# Side-chain edits in a minibinder against a Microvirga ABM domain-containing protein

The target was an ABM domain-containing protein from Microvirga.

Target sequence: MYAVIRKFNKMRSVDEVARRAEAGLVPILRQSPGFRGYYVINGGNDVGVSINLFDTQDAAQEAHRRAMAWIKDNLSDFYEGQPEVTTGEVIVSVPAQGAMAA

Starting minibinder: SKSMAELIMEIVQEDVEKMSKEKAMQYLKDNLINAFELLREMPERAEEIKELIAFIKEKMKEVAAR

Structure prediction before any mutation:
Amino acid sequence: MYAVIRKFNKMRSVDEVARRAEAGLVPILRQSPGFRGYYVINGGNDVGVSINLFDTQDAAQEAHRRAMAWIKDNLSDFYEGQPEVTTGEVIVSVPAQGAMAA
Amino acid sequence: SKSMAELIMEIVQEDVEKMSKEKAMQYLKDNLINAFELLREMPERAEEIKELIAFIKEKMKEVAAR
Repeated sequence: MYAVIRKFNKMRSVDEVARRAEAGLVPILRQSPGFRGYYVINGGNDVGVSINLFDTQDAAQEAHRRAMAWIKDNLSDFYEGQPEVTTGEVIVSVPAQGAMAA
Repeated sequence: SKSMAELIMEIVQEDVEKMSKEKAMQYLKDNLINAFELLREMPERAEEIKELIAFIKEKMKEVAAR
């Protein structure tokens, strides 16, 4: 499993950004090969963080490319600069409440 | 600007063109399941999601004919 973490250090109205992403970006990510999960964190102080989880590095990188295109086209009024992007293989994954069925 | 459904249709078109028949068919089946889930979750956007469903079904016919 591979993660892409995007941190926006100057993002206003993070809750509204999250609502827009849930309505417009999440459907695109769910349709993408290897999709495992998506999280948005309100970091406070105009910090927004997203976590994207995919089966493989290639799937995660392609989804990241599509996500950034969508963000640029739909959220450009909400942030300044480029996100700090951290990517890597998930080497520890512990689901809550024991084993997950699927 | 393009709707959610229009963007997904463009992505599906691009991906199917790069896949073998067998991979493309499985991809389209998975996308069809997800589109029906979207329809249930977002009834206020049902018109555009039904267009997406019709697009996926038409792509399945095209891939089946390869």

All structures and binding outcomes described here were predicted by computation, and none was measured.

## 1. I11Q and R45L

In the starting binder, I11 on helix 1 packed against target R66, and R45, in a loop, hydrogen-bonded to the backbone of target A23. Predicted affinity after I11Q and R45L stood below that of the parent. The variant could not be placed reliably on the target. Lost hydrophobic packing or the removal of a hydrogen-bond donor may have been responsible, and the starting design remained the parent.

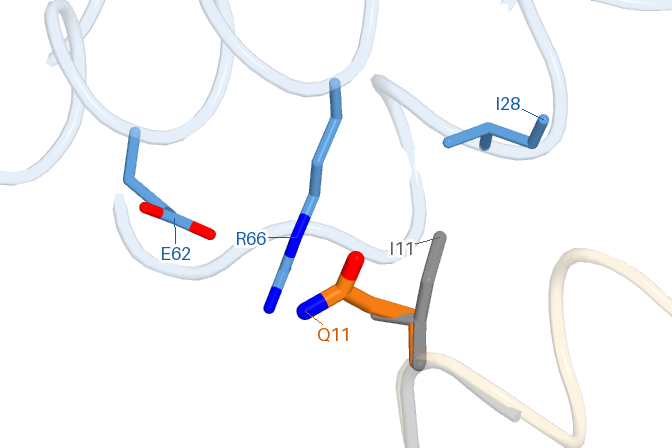
I11Q, with the variant laid onto the parent's pose, is shown with the old side chain in gray, the new one in orange and target I28, E62 and R66 in blue. In every panel, a dashed line is a polar contact in that particular model; the text goes by what most predictions agree on, which may be fewer bonds.

## 2. L7Y, D15T and A35S

On helix 1, L7 lay against target I28 and D15 formed a salt bridge with target R66; on helix 2, A35 only grazed target Q31. The binder with L7Y, D15T and A35S was expected to bind more avidly than the parent, and became the new parent.

Y7 reached target I28, W70 and D73, T15 packed on target P33, and S35 hydrogen-bonded to target Q31. Binder E14 took over the bridge to R66, although it lay near the like-charged target E62. The broader interface probably explained the gain, but no single edit could be credited.

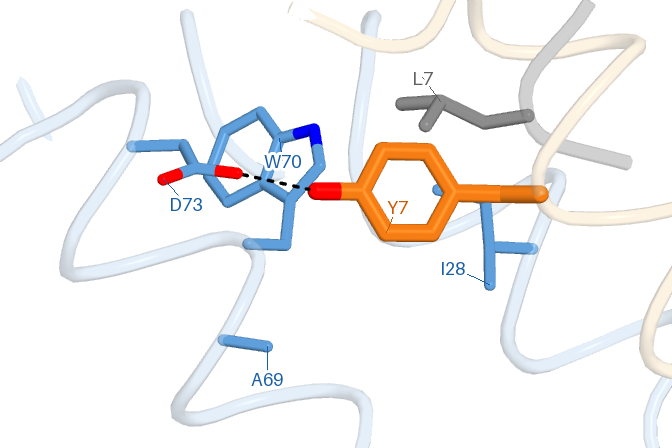
L7Y is shown with target I28, A69, W70 and D73.

## 3. N34Q

N34, on helix 2, now made only marginal contact with target R30 and Q31. The predicted verdict on N34Q was a greatly improved binder, and the edit was carried forward.

Q34 packed against target Q31, binder N31 gained hydrogen bonds to the same residue, and Y7 gained one to the backbone of target W70. The extra methylene probably let the amide reach the target and helped neighboring contacts to settle.

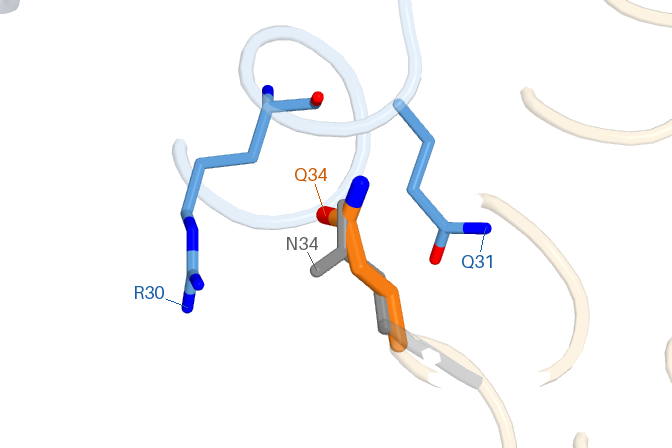
N34Q is shown with target R30 and Q31.

## 4. I11M and D30N

Binder I11 rested on target S32 and R66, whereas D30 on helix 2 had no stable contact. Predicted affinity after I11M and D30N stood above that of the parent, and both edits were kept.

M11 extended the packing to target I28 and Q31, while N30 remained out of contact. Y7 exchanged its bond to the W70 backbone for one to target N74. Methionine's long, flexible chain plausibly filled the site better, although removing the charge at position 30 may also have contributed.

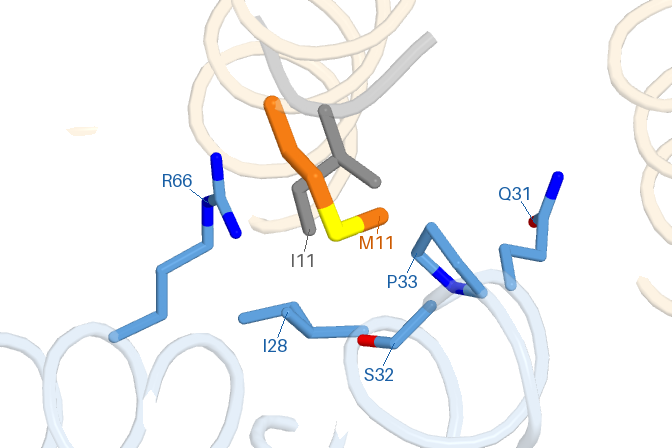
I11M is shown with target I28, Q31, S32, P33 and R66.

## 5. T15V and L38W

Binder T15 touched target P33, and L38 on helix 2 touched target P27. The variant with T15V and L38W was modelled to bind more avidly than the parent, which it replaced.

V15 stayed on P33, joined by binder M19, and W38 spanned target P27 and Q31. Proline rings offer nonpolar surfaces, so replacing a hydroxyl with a methyl and supplying a broad indole may both have improved the packing.

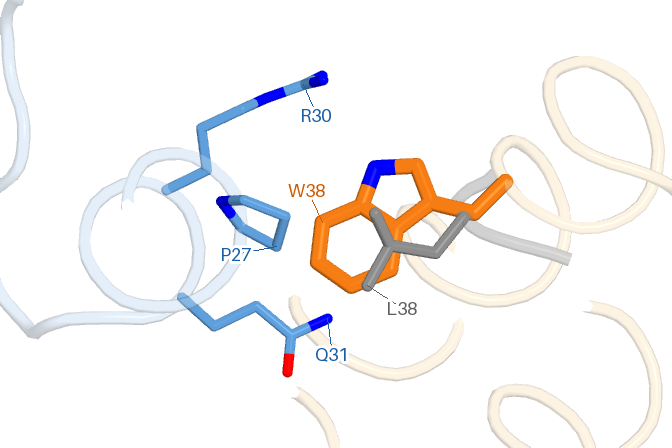
L38W is shown with target P27, R30 and Q31.

## 6. I8T and E14A

On helix 1, I8 packed against target P27, I28 and Q31, and E14 formed a salt bridge with target R66. With I8T and E14A, the prediction was a severely impaired binder, and the parent was retained.

T8 kept only the Q31 contact, and A14 scarcely reached R66. The penalty probably reflected lost hydrophobic cover, the missing charge pair, or both.

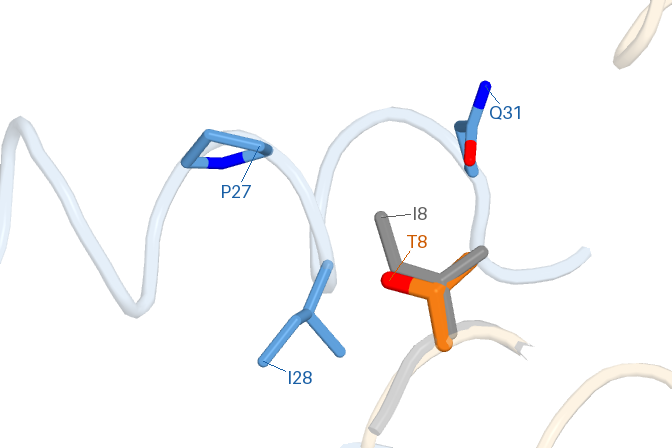
I8T is shown with target P27, I28 and Q31.

## 7. M11L and N31Q

Binder M11 contacted target I28, Q31, S32 and R66. Binder N31, on helix 2, packed on target Q31 and hydrogen-bonded both to that residue's backbone and through its own. Computed affinity after M11L and N31Q fell far below that of the parent, so neither edit was kept.

L11 had the same partners as methionine, although M19 left target P33. The new glutamine still bonded to target Q31, but both backbone-mediated bonds disappeared, suggesting that the longer amide fitted this network poorly.

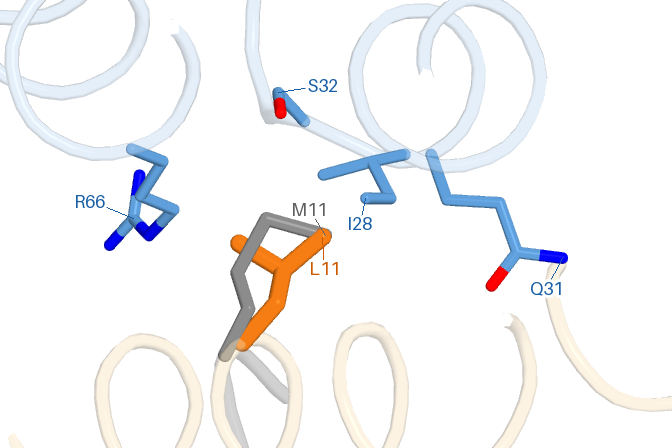
M11L is shown with target I28, Q31, S32 and R66.

## 8. M11F

M11F alone replaced the methionine lying among target I28, Q31, S32 and R66. This binder was expected to bind far less avidly than the parent and was set aside. No dependable binding geometry emerged. A rigid ring may have been too bulky for a site that accommodated a flexible chain.

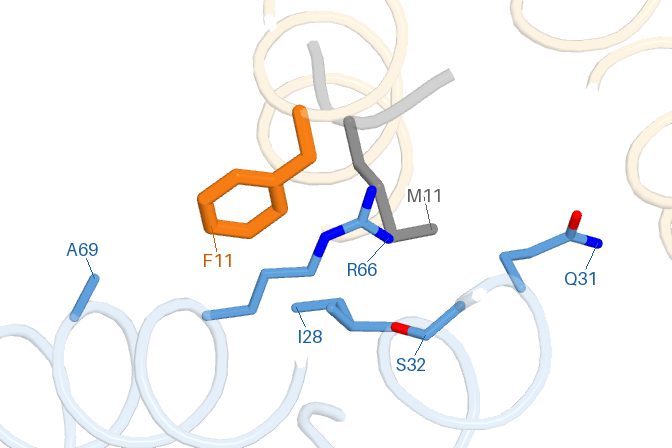
M11F is shown with target I28, Q31, S32, R66 and A69.

## 9. Y27A and E41D

On helix 2, Y27 packed on target P33 and hydrogen-bonded to the backbone of target Q31, while E41 only brushed target R30. Y27A with E41D was predicted to give a much weaker binder, and the parent stood.

Neither new residue held a stable contact, and added hydrogen bonds from binder N31 and Q34 did not compensate. Removing tyrosine's ring and hydroxyl was the likelier cause, since E41 had made little contact.

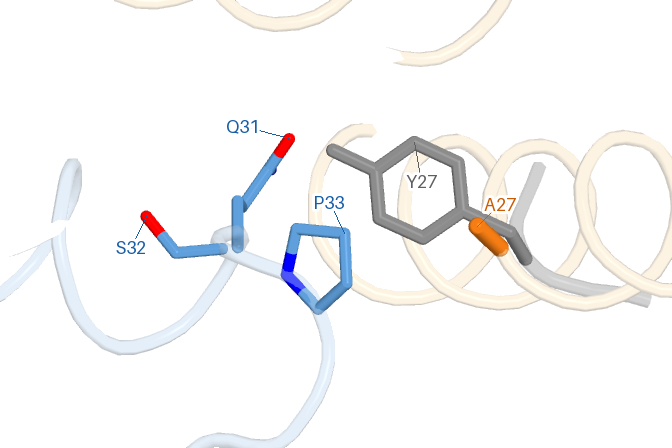
Y27A is shown with target Q31, S32 and P33.

## 10. E14K, E37S and L52N

Binder E14 paired with target R66, E37 on helix 2 had no lasting contact, and L52 on helix 3 just reached target Q31. Predicted affinity after E14K, E37S and L52N stood below that of the parent, which was retained.

K14 and S37 made no stable contacts. N52 hydrogen-bonded to target Q31 and E41 bridged to target R30, but I8 lost its packing on Q31. Losing the salt bridge to R66 may have outweighed the new polar contacts.

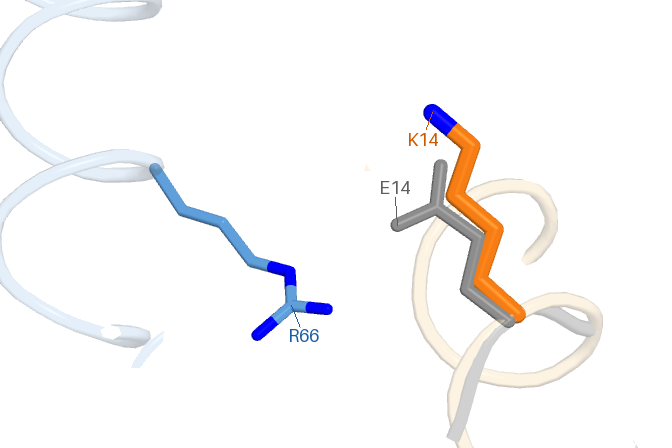
E14K is shown with target R66.

## 11. Y7F and R45K

Binder Y7 packed on target I28 and W70 and hydrogen-bonded to target D73 and N74, while R45 bonded to the backbone of target A23. The variant with Y7F and R45K was modelled to bind much less avidly than the parent and was not pursued.

K45 preserved the backbone bond. F7 kept the packing and added target A69, but could not bond to D73 or N74, which pointed to the missing hydroxyl as the probable cause.

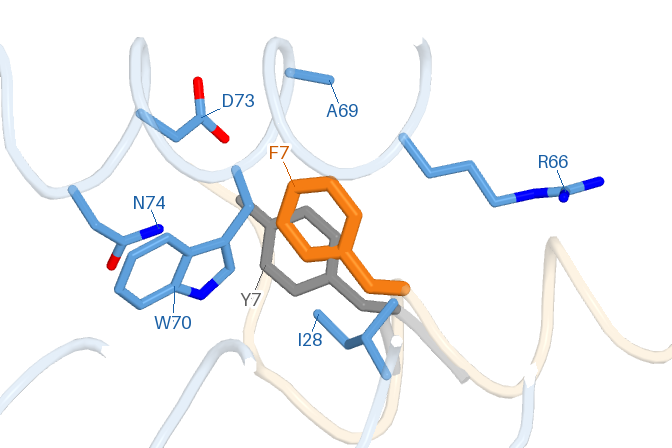
Y7F is shown with target I28, R66, A69, W70, D73 and N74.

## 12. M11L, N31V and W38M

All three edited residues touched target Q31: M11 along with I28, S32 and R66, N31 with hydrogen bonds, and W38 along with P27. The computed verdict on M11L, N31V and W38M was a greatly impaired binder, leaving the parent unchanged.

L11 again kept methionine's partners, but V31 offered packing alone, M38 reached only P27, and S35 lost its hydrogen bond. The binder's hold on target Q31 had apparently loosened at several points.

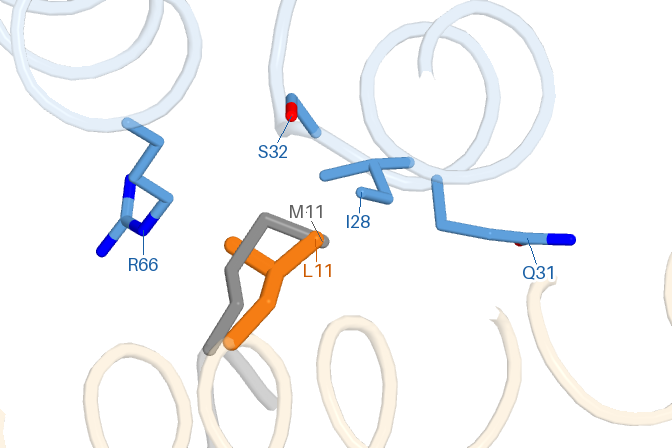
M11L is shown with target I28, Q31, S32 and R66.

## 13. M4S and M11Q

M4, early in helix 1, packed on target P27, and M11 lay against target I28, Q31, S32 and R66. Predicted affinity after M4S and M11Q dropped far below that of the parent, and both edits were discarded.

S4 bonded to the backbone of target G24, Q11 touched only R66, and both V15 and M19 left target P33. Polar side chains seemed to be poor substitutes for this hydrophobic packing.

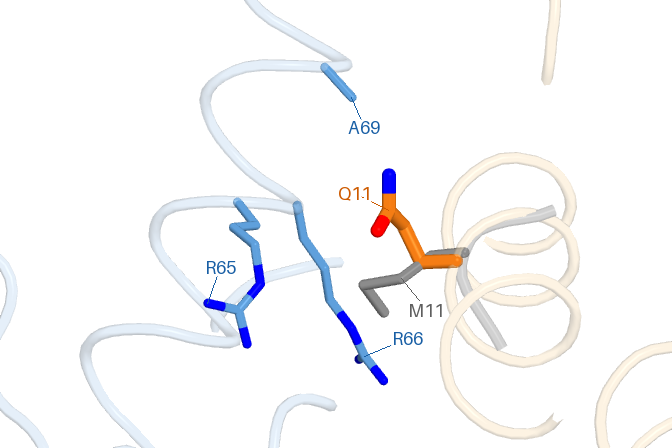
M11Q, with the parent laid onto the variant's pose, is shown with target R65, R66 and A69.

## 14. M4F, N31S and W38A

Binder M4 and W38 both rested on target P27, and W38 and the hydrogen-bonding N31 engaged target Q31. The binder with M4F, N31S and W38A was expected to bind far less avidly, so the parent was kept.

F4 covered target G24 as well as P27, but S31 hardly reached the target and A38 lost steady contact. The two truncations probably cost more than the new ring could supply.

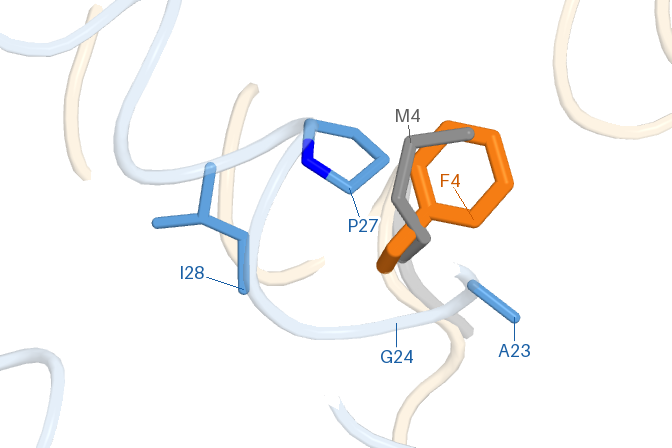
M4F is shown with target A23, G24, P27 and I28.

## 15. N31K and L52H

Binder N31 was hydrogen-bonded to target Q31, which L52 touched only lightly. N31K with L52H was predicted to yield a severely weakened binder and was not adopted. The variant had no reliable placement on the target. A long, charged lysine was unlikely to reproduce asparagine's close bonding, although the histidine may also have interfered.

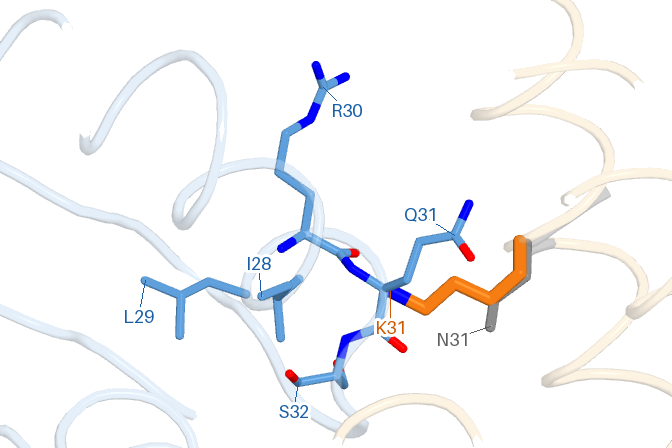
N31K, with the variant laid onto the parent's pose, is shown with target I28, L29, R30, Q31 and S32.

## 16. Q34Y

Binder Q34 packed against target R30. Modelled affinity after Q34Y stood far below that of the parent, and glutamine was retained.

Y34 touched both target R30 and Q31, but binder N31 lost the hydrogen bond made through its backbone and W38 lost its packing on Q31. The ring apparently gained contact at its neighbors' expense.

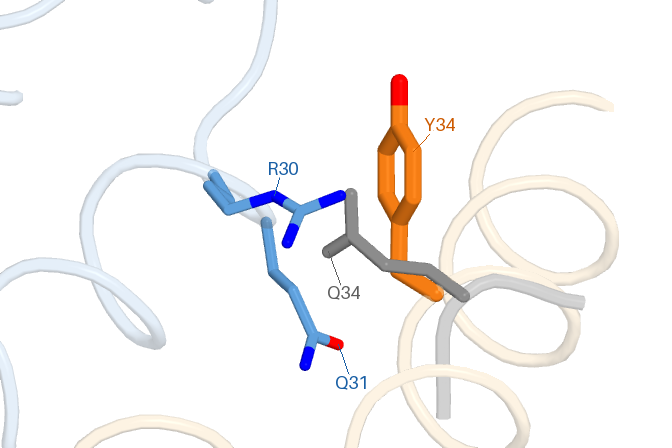
Q34Y is shown with target R30 and Q31.

## 17. M4I and M11V

Binder M4 lay on target P27, and M11 spanned target I28, Q31, S32 and R66. The variant with M4I and M11V was computed to bind much less avidly than the parent, which stayed in place.

I4 kept P27 and added target G24, whereas V11 touched only R66 and M19 left target P33. Valine was probably too short to fill the methionine's site.

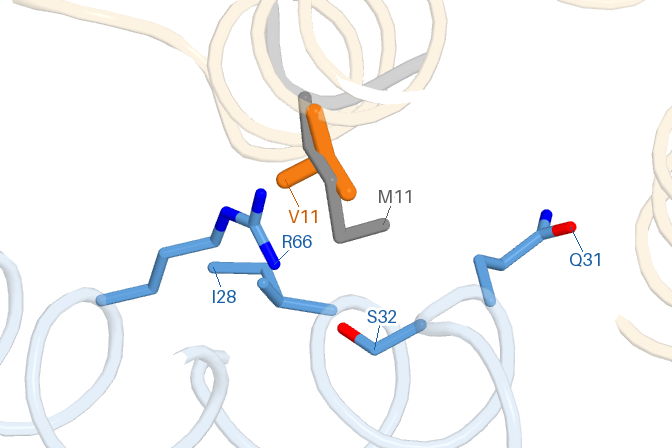
M11V is shown with target I28, Q31, S32 and R66.

## 18. N31L and Q34N

Binder N31 hydrogen-bonded to target Q31, and Q34 rested on target R30. The predicted verdict on N31L and Q34N was a greatly impaired binder, and neither edit was kept.

L31 packed without hydrogen bonding, N34 only skimmed target Q31, and I8 and S35 lost their contacts with that residue. The loss was consistent with a need for a short amide at position 31 and a longer one at 34.

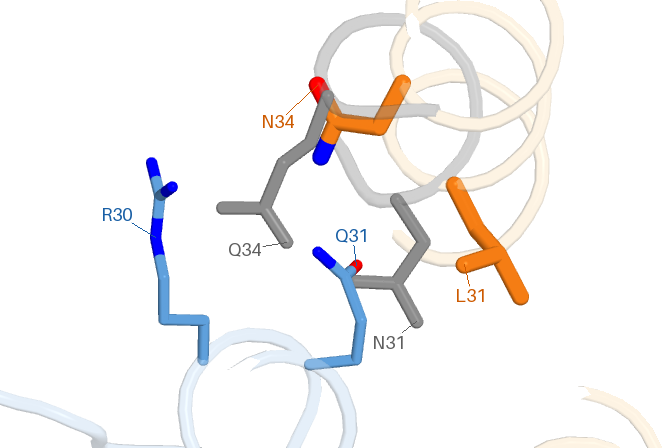
N31L and Q34N are shown with target R30 and Q31.

## The final design and what the target favored

Variant 5 was the best design overall, with predicted binding far stronger than that of the starting minibinder. It carried L7Y, I11M, D15V, D30N, N34Q, A35S and L38W.

Final sequence: SKSMAEYIMEMVQEVVEKMSKEKAMQYLKNNLIQSFEWLREMPERAEEIKELIAFIKEKMKEVAAR

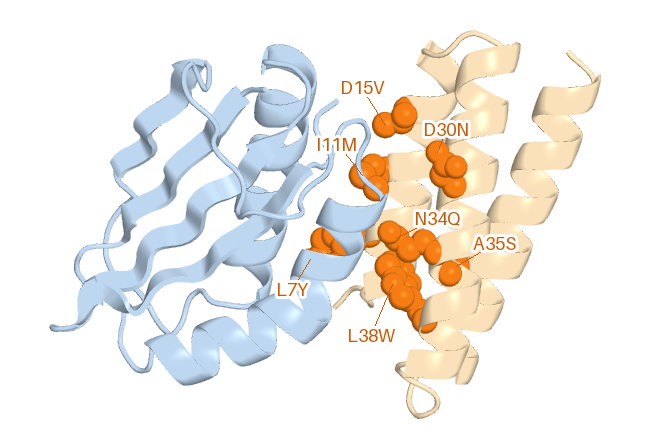
The final complex is shown with the target in pale blue, the binder in pale orange and the side chains that differ from the start as orange spheres.

The predictions favored hydrophobic cover over target P27 and I28, supplied by binder M4, I8 and W38, and over target P33, supplied by V15, M19 and Y27. Position 11 suited a long, unbranched methionine. Tyrosine at position 7 combined packing on target I28 and W70 with hydrogen bonds to D73 and N74, and an acid at position 14 paired with target R66.

Target Q31 was the center of the modelled interface, hydrogen-bonded by binder Y27, N31 and S35. Asparagine was preferred at position 31 and glutamine at 34, beside target R30, while binder R45 bonded to the backbone of target A23.

The clearest edits to avoid were aromatic rings at positions 11 and 34, each tested alone. With less certainty, because the edits came in combination, the predictions also disfavored shortened or polar replacements for the hydrophobic anchors, removal of the Y7 hydroxyl or the E14 charge, and every replacement tried for N31.